Part of the difficulty in binding this bacterial STAS domain-containing protein is the mixed chemistry of the site. Its loops present an aromatic ring, a proline and small polar side chains, while the neighbouring helices expose leucines and a valine beside an arginine. A binder has to cover the greasy parts without stripping polar groups of water and leaving them unpaired. All structures and outcomes here are computed, and none has been confirmed by experiment.

The target sequence is MYKLKMDASKNRLYITMVGFFNYEEIKKWSDETIAMTKKLKPGYAVITDISQFKPTTPEGTKEIERVQVYFKTSGVGTGVRVVGDNVLSALQFKRMSVISGYDPINMATLAEAEKLLDSQK

The starting binder, a 66-residue minibinder, is QNVEEELRKLFKLVKQAKKITDPEDRKQYKAALREEIDAFREEVIENGEYDEKIEKRIEYLLKLLL

In silico complex, binder last:
């Protein structure tokens, strides 16, 4: 399951992903994330919380790559990835980040991510 | 990151597969981990750090993942 939340006043997107995703679910997530991101202004921030995300399939990683390419090419400012102690999912996202050129900051908790982004104002 | 640290991380992840009780979740976890092991091999080759010793350890990881 996933949740997307936009805070237009902070020009910020929150992404939360939990559990295992089949391809249909991750494709829906990728389409919706891109659509919501288009409502933000260049220089937007993104927090992606994958601390409870279970590894996706190879086909699913292509959708993660597609989202990260969009972030990179649409003018994302600061990206933050909340990983907790979720090593395998973090490796999947990092590998896609290397391919896409999207370079988020990994952090342990959502609270730390928000504190970092709030301090940049 | 050095090669040895990455190998230890992969080894721990392979052991964690046995703790997943749902067969479909375990299958998906193993498939994802297999892809990360393959990507690690390619990275080591590109970085010029690939040798027979590393390949034997990769093959051992893949055998344990079965």
């Amino acid at each position: 399951m996933y949740k997307l939340k936009m805070d237009a006043s902070k020009n910020r997107l929150y992404i939360t992903m939990v559990g295992f995703f089949n391809y249909e679910e991750i494709k829906k997530w990728s389409d919706e994330t891109i659509a919501m991101t288009k409502k933000l202004k260049p220089g937007y921030a993104v927090i992606t919380d994958i601390s409870q995300f279970k590894p996706t399939t190879p086909e699913g990683t292509k959708e993660i790559e597609r989202v990260q390419v969009y972030f990179k090419t649409s003018g994302v400012g600061t990206g933050v990835r909340v990983v907790g102690d979720n090593v395998l999912s973090a490796l999947q996202f990092k590998r896609m980040s290397v391919i896409s050129g999207y370079d988020p900051i990994n952090m342990a908790t959502l609270a730390e991510a928000e504190k970092l982004l709030d301090s940049q104002k | 990151q050095n090669v040895e640290e990455e190998l230890r991380k992969l080894f721990k992840l392979v052991k964690q597969a046995k703790k997943i009780t749902d067969p479909e979740d375990r299958k998906q976890y193993k498939a994802a981990l297999r892809e990360e092991i393959d990507a690690f091999r390619e990275e080591v080759i590109e970085n010029g750090e690939y040798d027979e010793k590393i390949e034997k350890r990769i093959e051992y990881l893949l055998k344990l993942l079965l």

The binder's second helix does most of the touching. Its D25, Q28 and A32 lie against the target loops carrying F20 and P55, its Y29 and L33 meet target L88, and its E35 and E36 form salt bridges with target R95. From the first helix, K9 and L13 reach target V87. Every mutation below is in the binder, and each step starts from the running best.

Step 1 makes Q28I and D51T, and next to the starting design the variant is predicted to bind far better. Q28 lay against target F20 and T57 and hydrogen-bonded to the backbone of F21 and P55. Isoleucine gives up those bonds but keeps F20 and T57 and adds N22 and T56, while binder A31 settles against target P58. Position 51 is in a loop away from the interface, so a snug hydrophobic fit at 28 is the likelier cause, though the mutations are not separated. Both are carried forward.

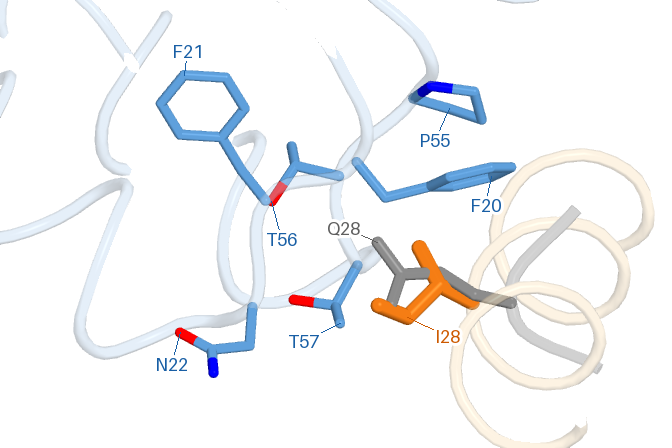
Q28I beside target F20, N22, T56 and T57, with the old side chain gray, the new one orange and target residues blue. Dashes in these pictures mark polar contacts in a single prediction; the text follows the consensus of the predictions, so the two can differ.

In step 2, the D25F and E36Y variant is computed to be a far weaker binder than the running best. F25 touches target F20 just as the aspartate did. Y36 still covers target L88 and L91 but loses R95, salt bridge included, and binder L13, I28 and A31 each lose some contact. The missing charge pair is a plausible culprit, and the variant is set aside.

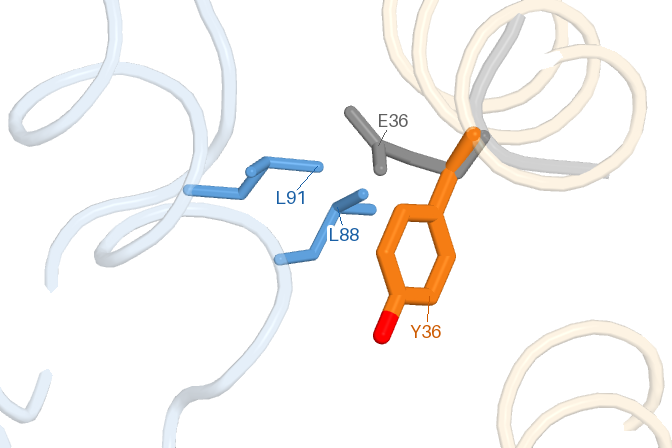
E36Y near target L88 and L91, with the old binder laid onto the new pose.

Once Y29F and E36M are made in step 3, the predicted interaction is severely undermined. No reliable complex emerges, so only the old contacts can guide us. Y29 lay against target F20 and L88, and phenylalanine merely removes its hydroxyl. Methionine could suit the leucines that E36 touched, but offers target R95 no countercharge.

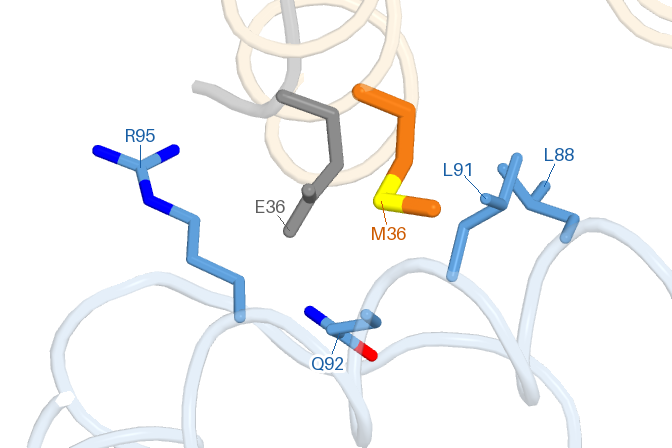
E36M with target L88, L91, Q92 and R95.

With L10F and L64Q in step 4, predicted affinity improves. L10 made no steady contact, and the larger F10 only grazes target L91, while position 64 stays off the interface. Binder E35 also picks up a hydrogen bond to target T61. These small changes do not clearly explain the gain, but both mutations join the running best.

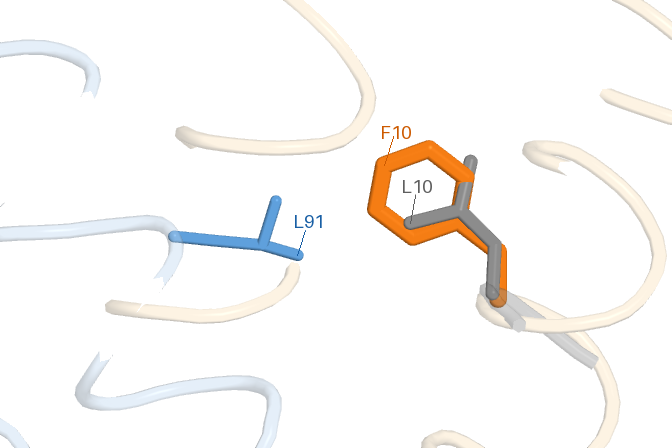
L10F next to target L91.

The modelled effect of D25F and I28Y in step 5 is strongly negative. F25 moves from target F20 to K54 and P55, and Y28 keeps F20 and T57 but loses N22 and T56. Binder Y29, A31 and A32 give up contacts too. The two rings may be too bulky to let the helix sit flush against the loops.

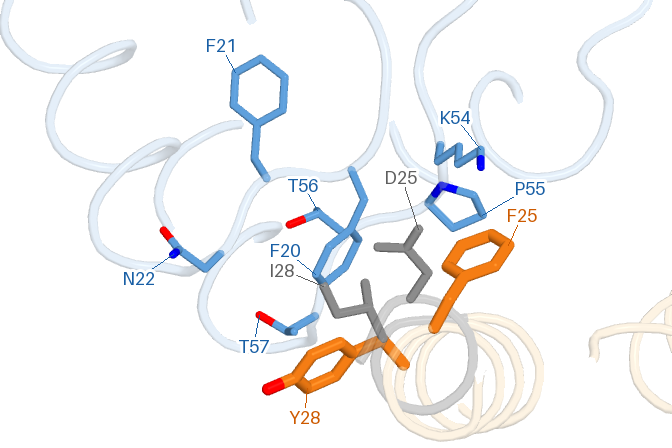
I28Y and D25F among target F20, N22, K54, P55, T56 and T57.

Step 6 brings E35H and E36W, and next to the running best this variant is expected to bind far worse. Its position on the target is uncertain. Both carboxylates that paired with target R95 have given way to rings, so lost charge and added bulk could each contribute.

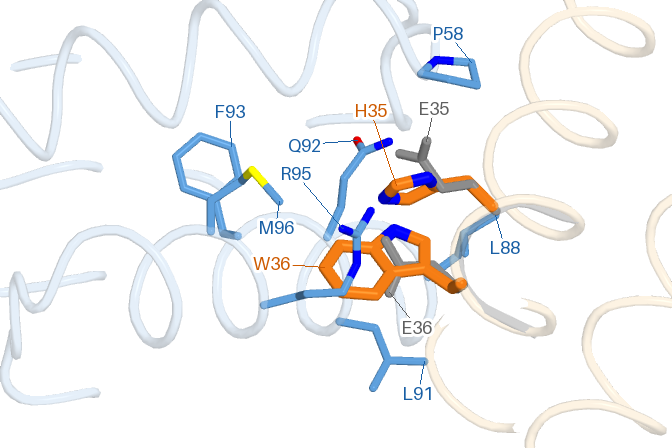
E36W and E35H near target P58, L88, L91 and R95, with the variant laid onto the earlier design's pose.

The E6W and E35M variant of step 7 is about level with the running best in predicted binding. M35 loses the salt bridge to target R95 and the hydrogen bond to T61, yet still lies against P58 and R95. W6 reaches target V87 and L91, where E6 had no steady contact. New hydrophobic burial may offset the polar losses, or methionine may simply be an adequate substitute. Neither mutation is kept.

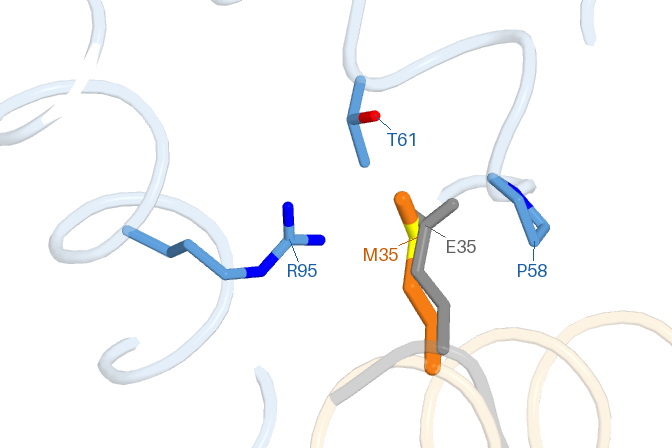
E35M with target P58, T61 and R95.

After I28V and E36S in step 8, the computed interaction is greatly weakened, and the binder cannot be placed with confidence. Both side chains shrink. Valine has one carbon fewer to offer the target loops, and serine has neither glutamate's reach across target L88 and L91 nor its charge for R95.

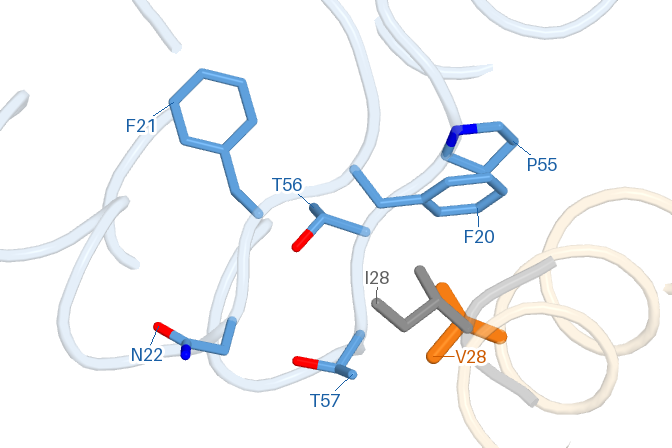
I28V beside target F20, N22, T56 and T57.

For E35I and D38S in step 9, predicted affinity is compromised. I35 keeps target P58 but loses T61 and all contact with R95, and position 38 touches the target neither before nor after. Binder F10 rests more firmly on target L91, while I28 slips off N22. Unlike methionine, the short, branched isoleucine seems unable to stay alongside the arginine.

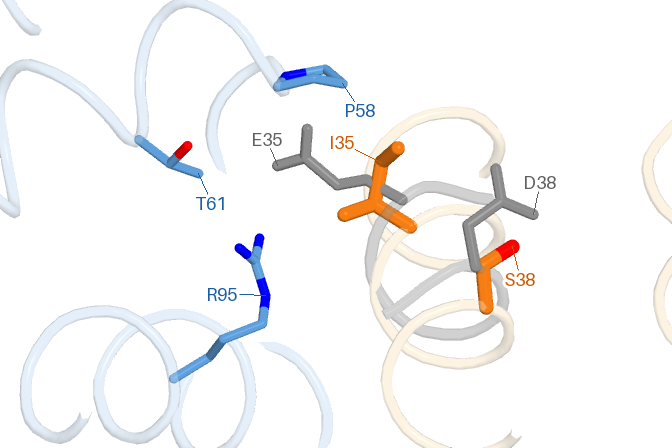
E35I and D38S with target P58, T61 and R95.

In step 10, K18Q and E35I have a large negative effect on modelled binding. I35 again holds only target P58, and F10 again leans on L91. Position 18 makes no steady contact in either form, which points toward the loss of R95 at 35, although the contacts do not explain why this drop is steeper.

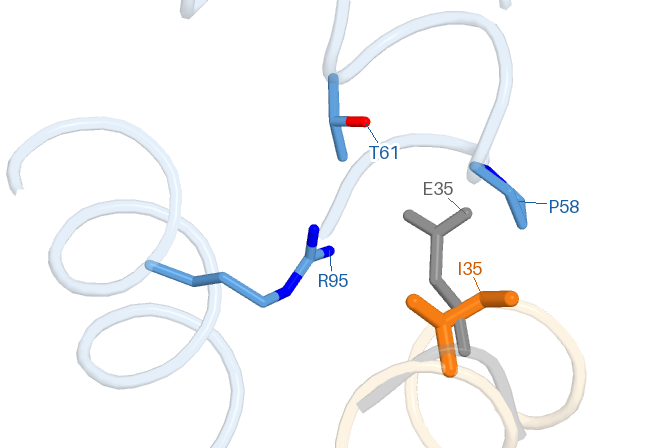
E35I alongside target P58, T61 and R95.

Step 11 makes E35Q and E36F, and the variant is predicted to bind far worse than the running best. No dependable arrangement is found. Glutamine preserves glutamate's shape and phenylalanine could suit the target's leucines, but neither can form a salt bridge with R95.

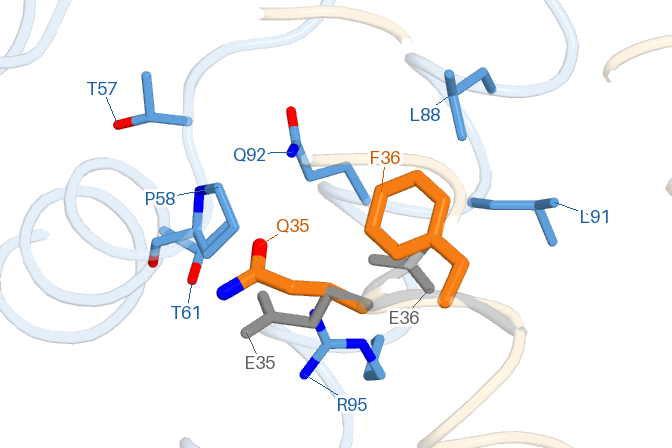
E36F and E35Q near target P58, T61, L88, L91 and R95, with the variant laid onto the earlier design's pose.

The F10H and E36D variant in step 12 is also a far weaker binder by prediction, with no well-defined complex. Aspartate keeps the charge but is one methylene shorter, perhaps too short to cross target L88 and L91 and still meet R95. Histidine makes the slight contact between position 10 and L91 more polar, and may share the blame.

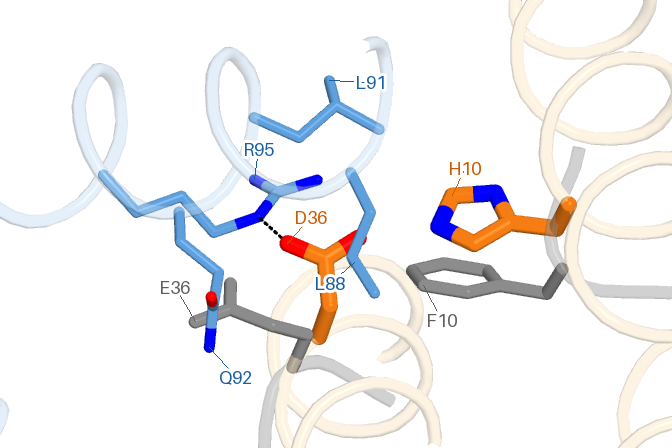
E36D and F10H with target L88, L91, Q92 and R95.

Once A32K and E35F are made in step 13, the modelled interaction is badly undermined, and the docking becomes unreliable. A32 sat against target P55, where a long, charged lysine probably has little room. Phenylalanine at 35 meanwhile removes a partner for target R95 and T61.

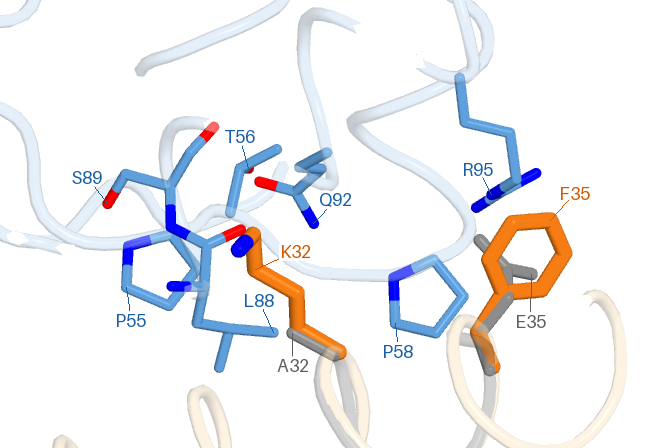
E35F and A32K near target P55, P58 and R95, with the variant laid onto the earlier design's pose.

With E6K and A31N in step 14, expected affinity falls. N31 touches target P58 as the alanine did, K6 finds no steady partner, and binder K9 gains contact with target V87. The contacts give no clear reason, though a polar amide may be a poorer neighbour for a proline ring than a methyl group.

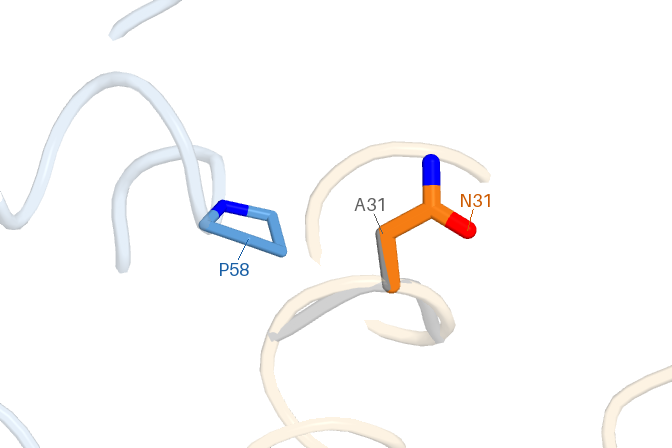
A31N next to target P58.

The computed effect of A32V and E35Q in step 15 is strongly negative, and no trustworthy pose remains. Even valine's modest branching may crowd target P55, and it is less favourable in a helix than alanine. Glutamine also removes a salt bridge to target R95, so the two effects cannot be disentangled.

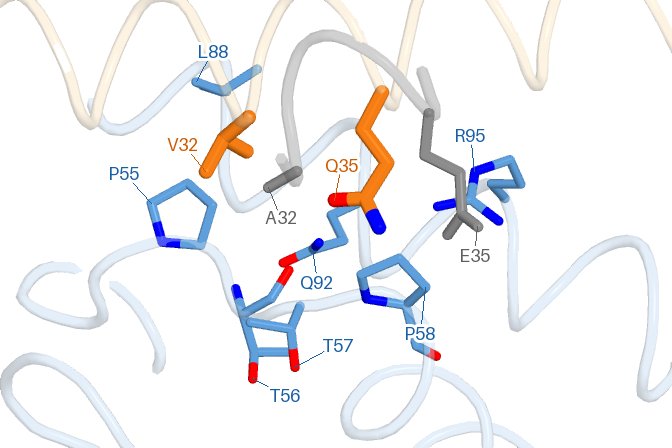
A32V and E35Q with target P55, P58 and R95.

Step 16 pairs I28V with E35V, and next to the running best the variant is predicted to bind worse. V28 retains target F20, T56 and T57 but misses N22. V35, like isoleucine, keeps only P58, and binder F10 closes on target L91. Valine can evidently occupy 28 in a defined complex, which hints that E36S was the more disruptive mutation in step 8.

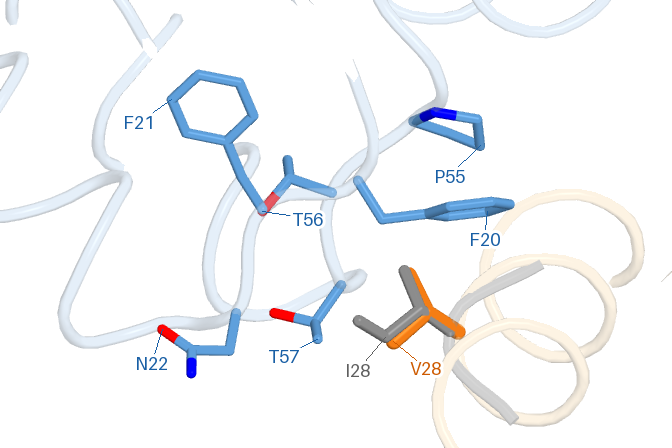
I28V among target F20, N22, T56 and T57.

In step 17, the E6S and E36K variant is modelled as a far weaker binder, without a credible placement. E6 had no steady contact to lose. Lysine at 36 has the length to span the target's leucines, but would bring a positive charge up to R95, making repulsion the natural suspect.

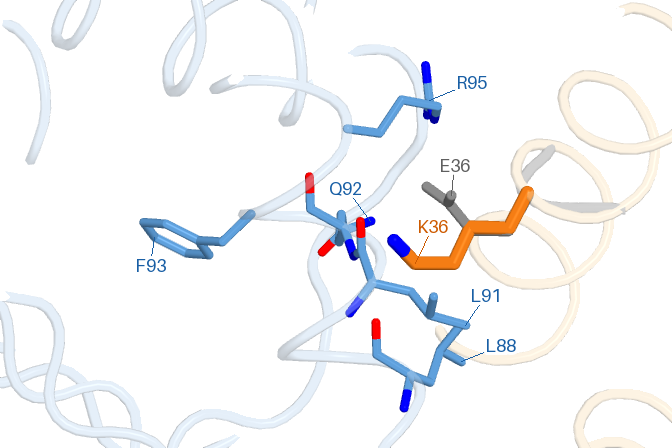
E36K near target L88, L91 and R95, with the variant laid onto the earlier design's pose.

After E35I and E59A in step 18, the predicted interaction is sharply weakened. The contacts repeat step 9: I35 touches only target P58, F10 gains L91, and I28 loses N22. Position 59, on the third helix, is off the interface. E35I has now fared poorly with three different noncontacting partners, which implicates the isoleucine itself.

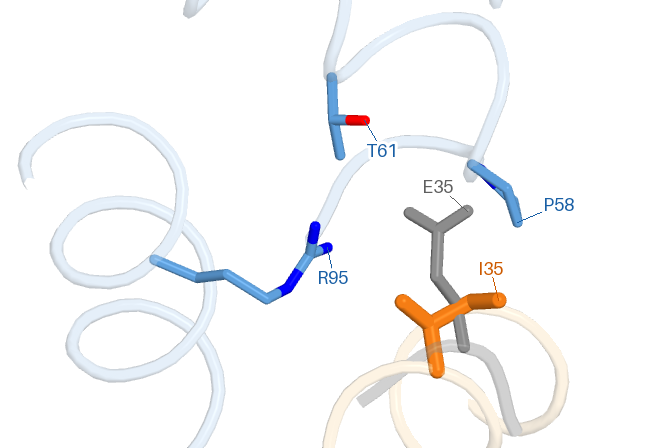
E35I beside target P58, T61 and R95.

For E6M and E35D in step 19, predicted affinity is improved. M6 reaches target L91, adding a hydrophobic contact that glutamate did not make. D35 drops the hydrogen bond to target T61 but keeps P58 and the salt bridge with R95. This resembles step 7 with the charge pair preserved, which may explain the gain, though neither mutation is tested alone. Both are kept.

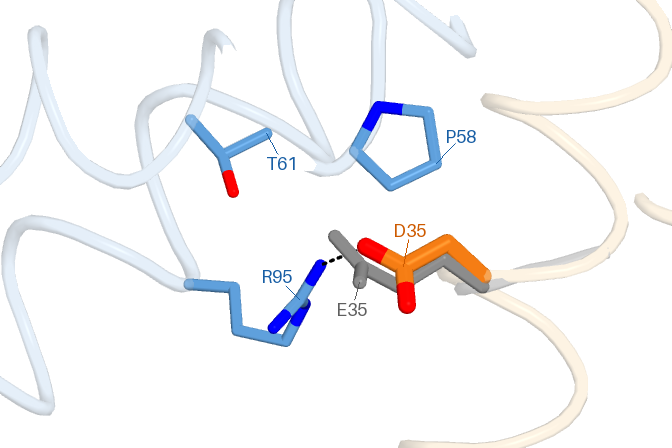
E35D with target P58, T61 and R95.

That variant is the best of the run, with a confidently modelled interface and far better predicted binding than the start. It carries E6M, L10F, Q28I, E35D, D51T and L64Q, and its sequence is QNVEEMLRKFFKLVKQAKKITDPEDRKIYKAALRDEIDAFREEVIENGEYTEKIEKRIEYLLKQLL

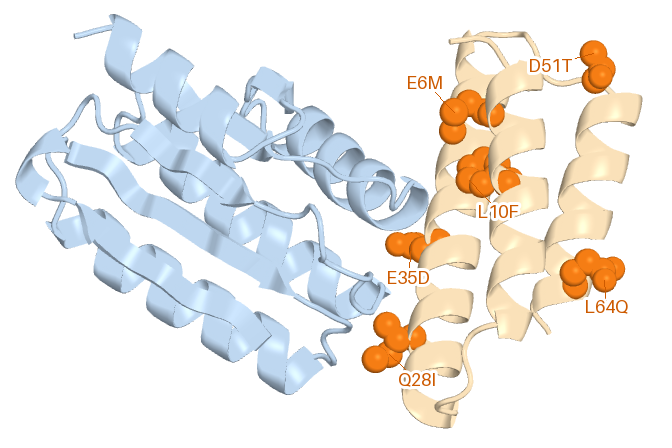
The whole final complex, with the target pale blue, the binder pale orange and side chains that differ from the start as orange spheres.

The predictions favor a binder whose second helix lies close along the site, hydrophobic toward the target's loops and acidic toward R95. Position 28 does best as isoleucine, fitted among target F20, N22, T56 and T57. Alanines at 31 and 32 suit target P58 and P55, while L13, Y29 and L33 cover target L88. A hydrophobic side chain at 6, reaching target L91, appears useful.

Position 36 seems to need glutamate, long enough to cross target L88 and L91 and charged to pair with R95. Every variant replacing it is predicted to bind far worse, although each carries a second mutation. Position 35 should stay in touch with R95, preferably as aspartate or glutamate, with methionine tolerated alongside W6, and its hydrogen bond to target T61 looks dispensable. With the same caveat about paired mutations, the predictions argue against short branched residues, rings or glutamine at 35, aromatic bulk at 25 and 28, and larger side chains at 31 and 32.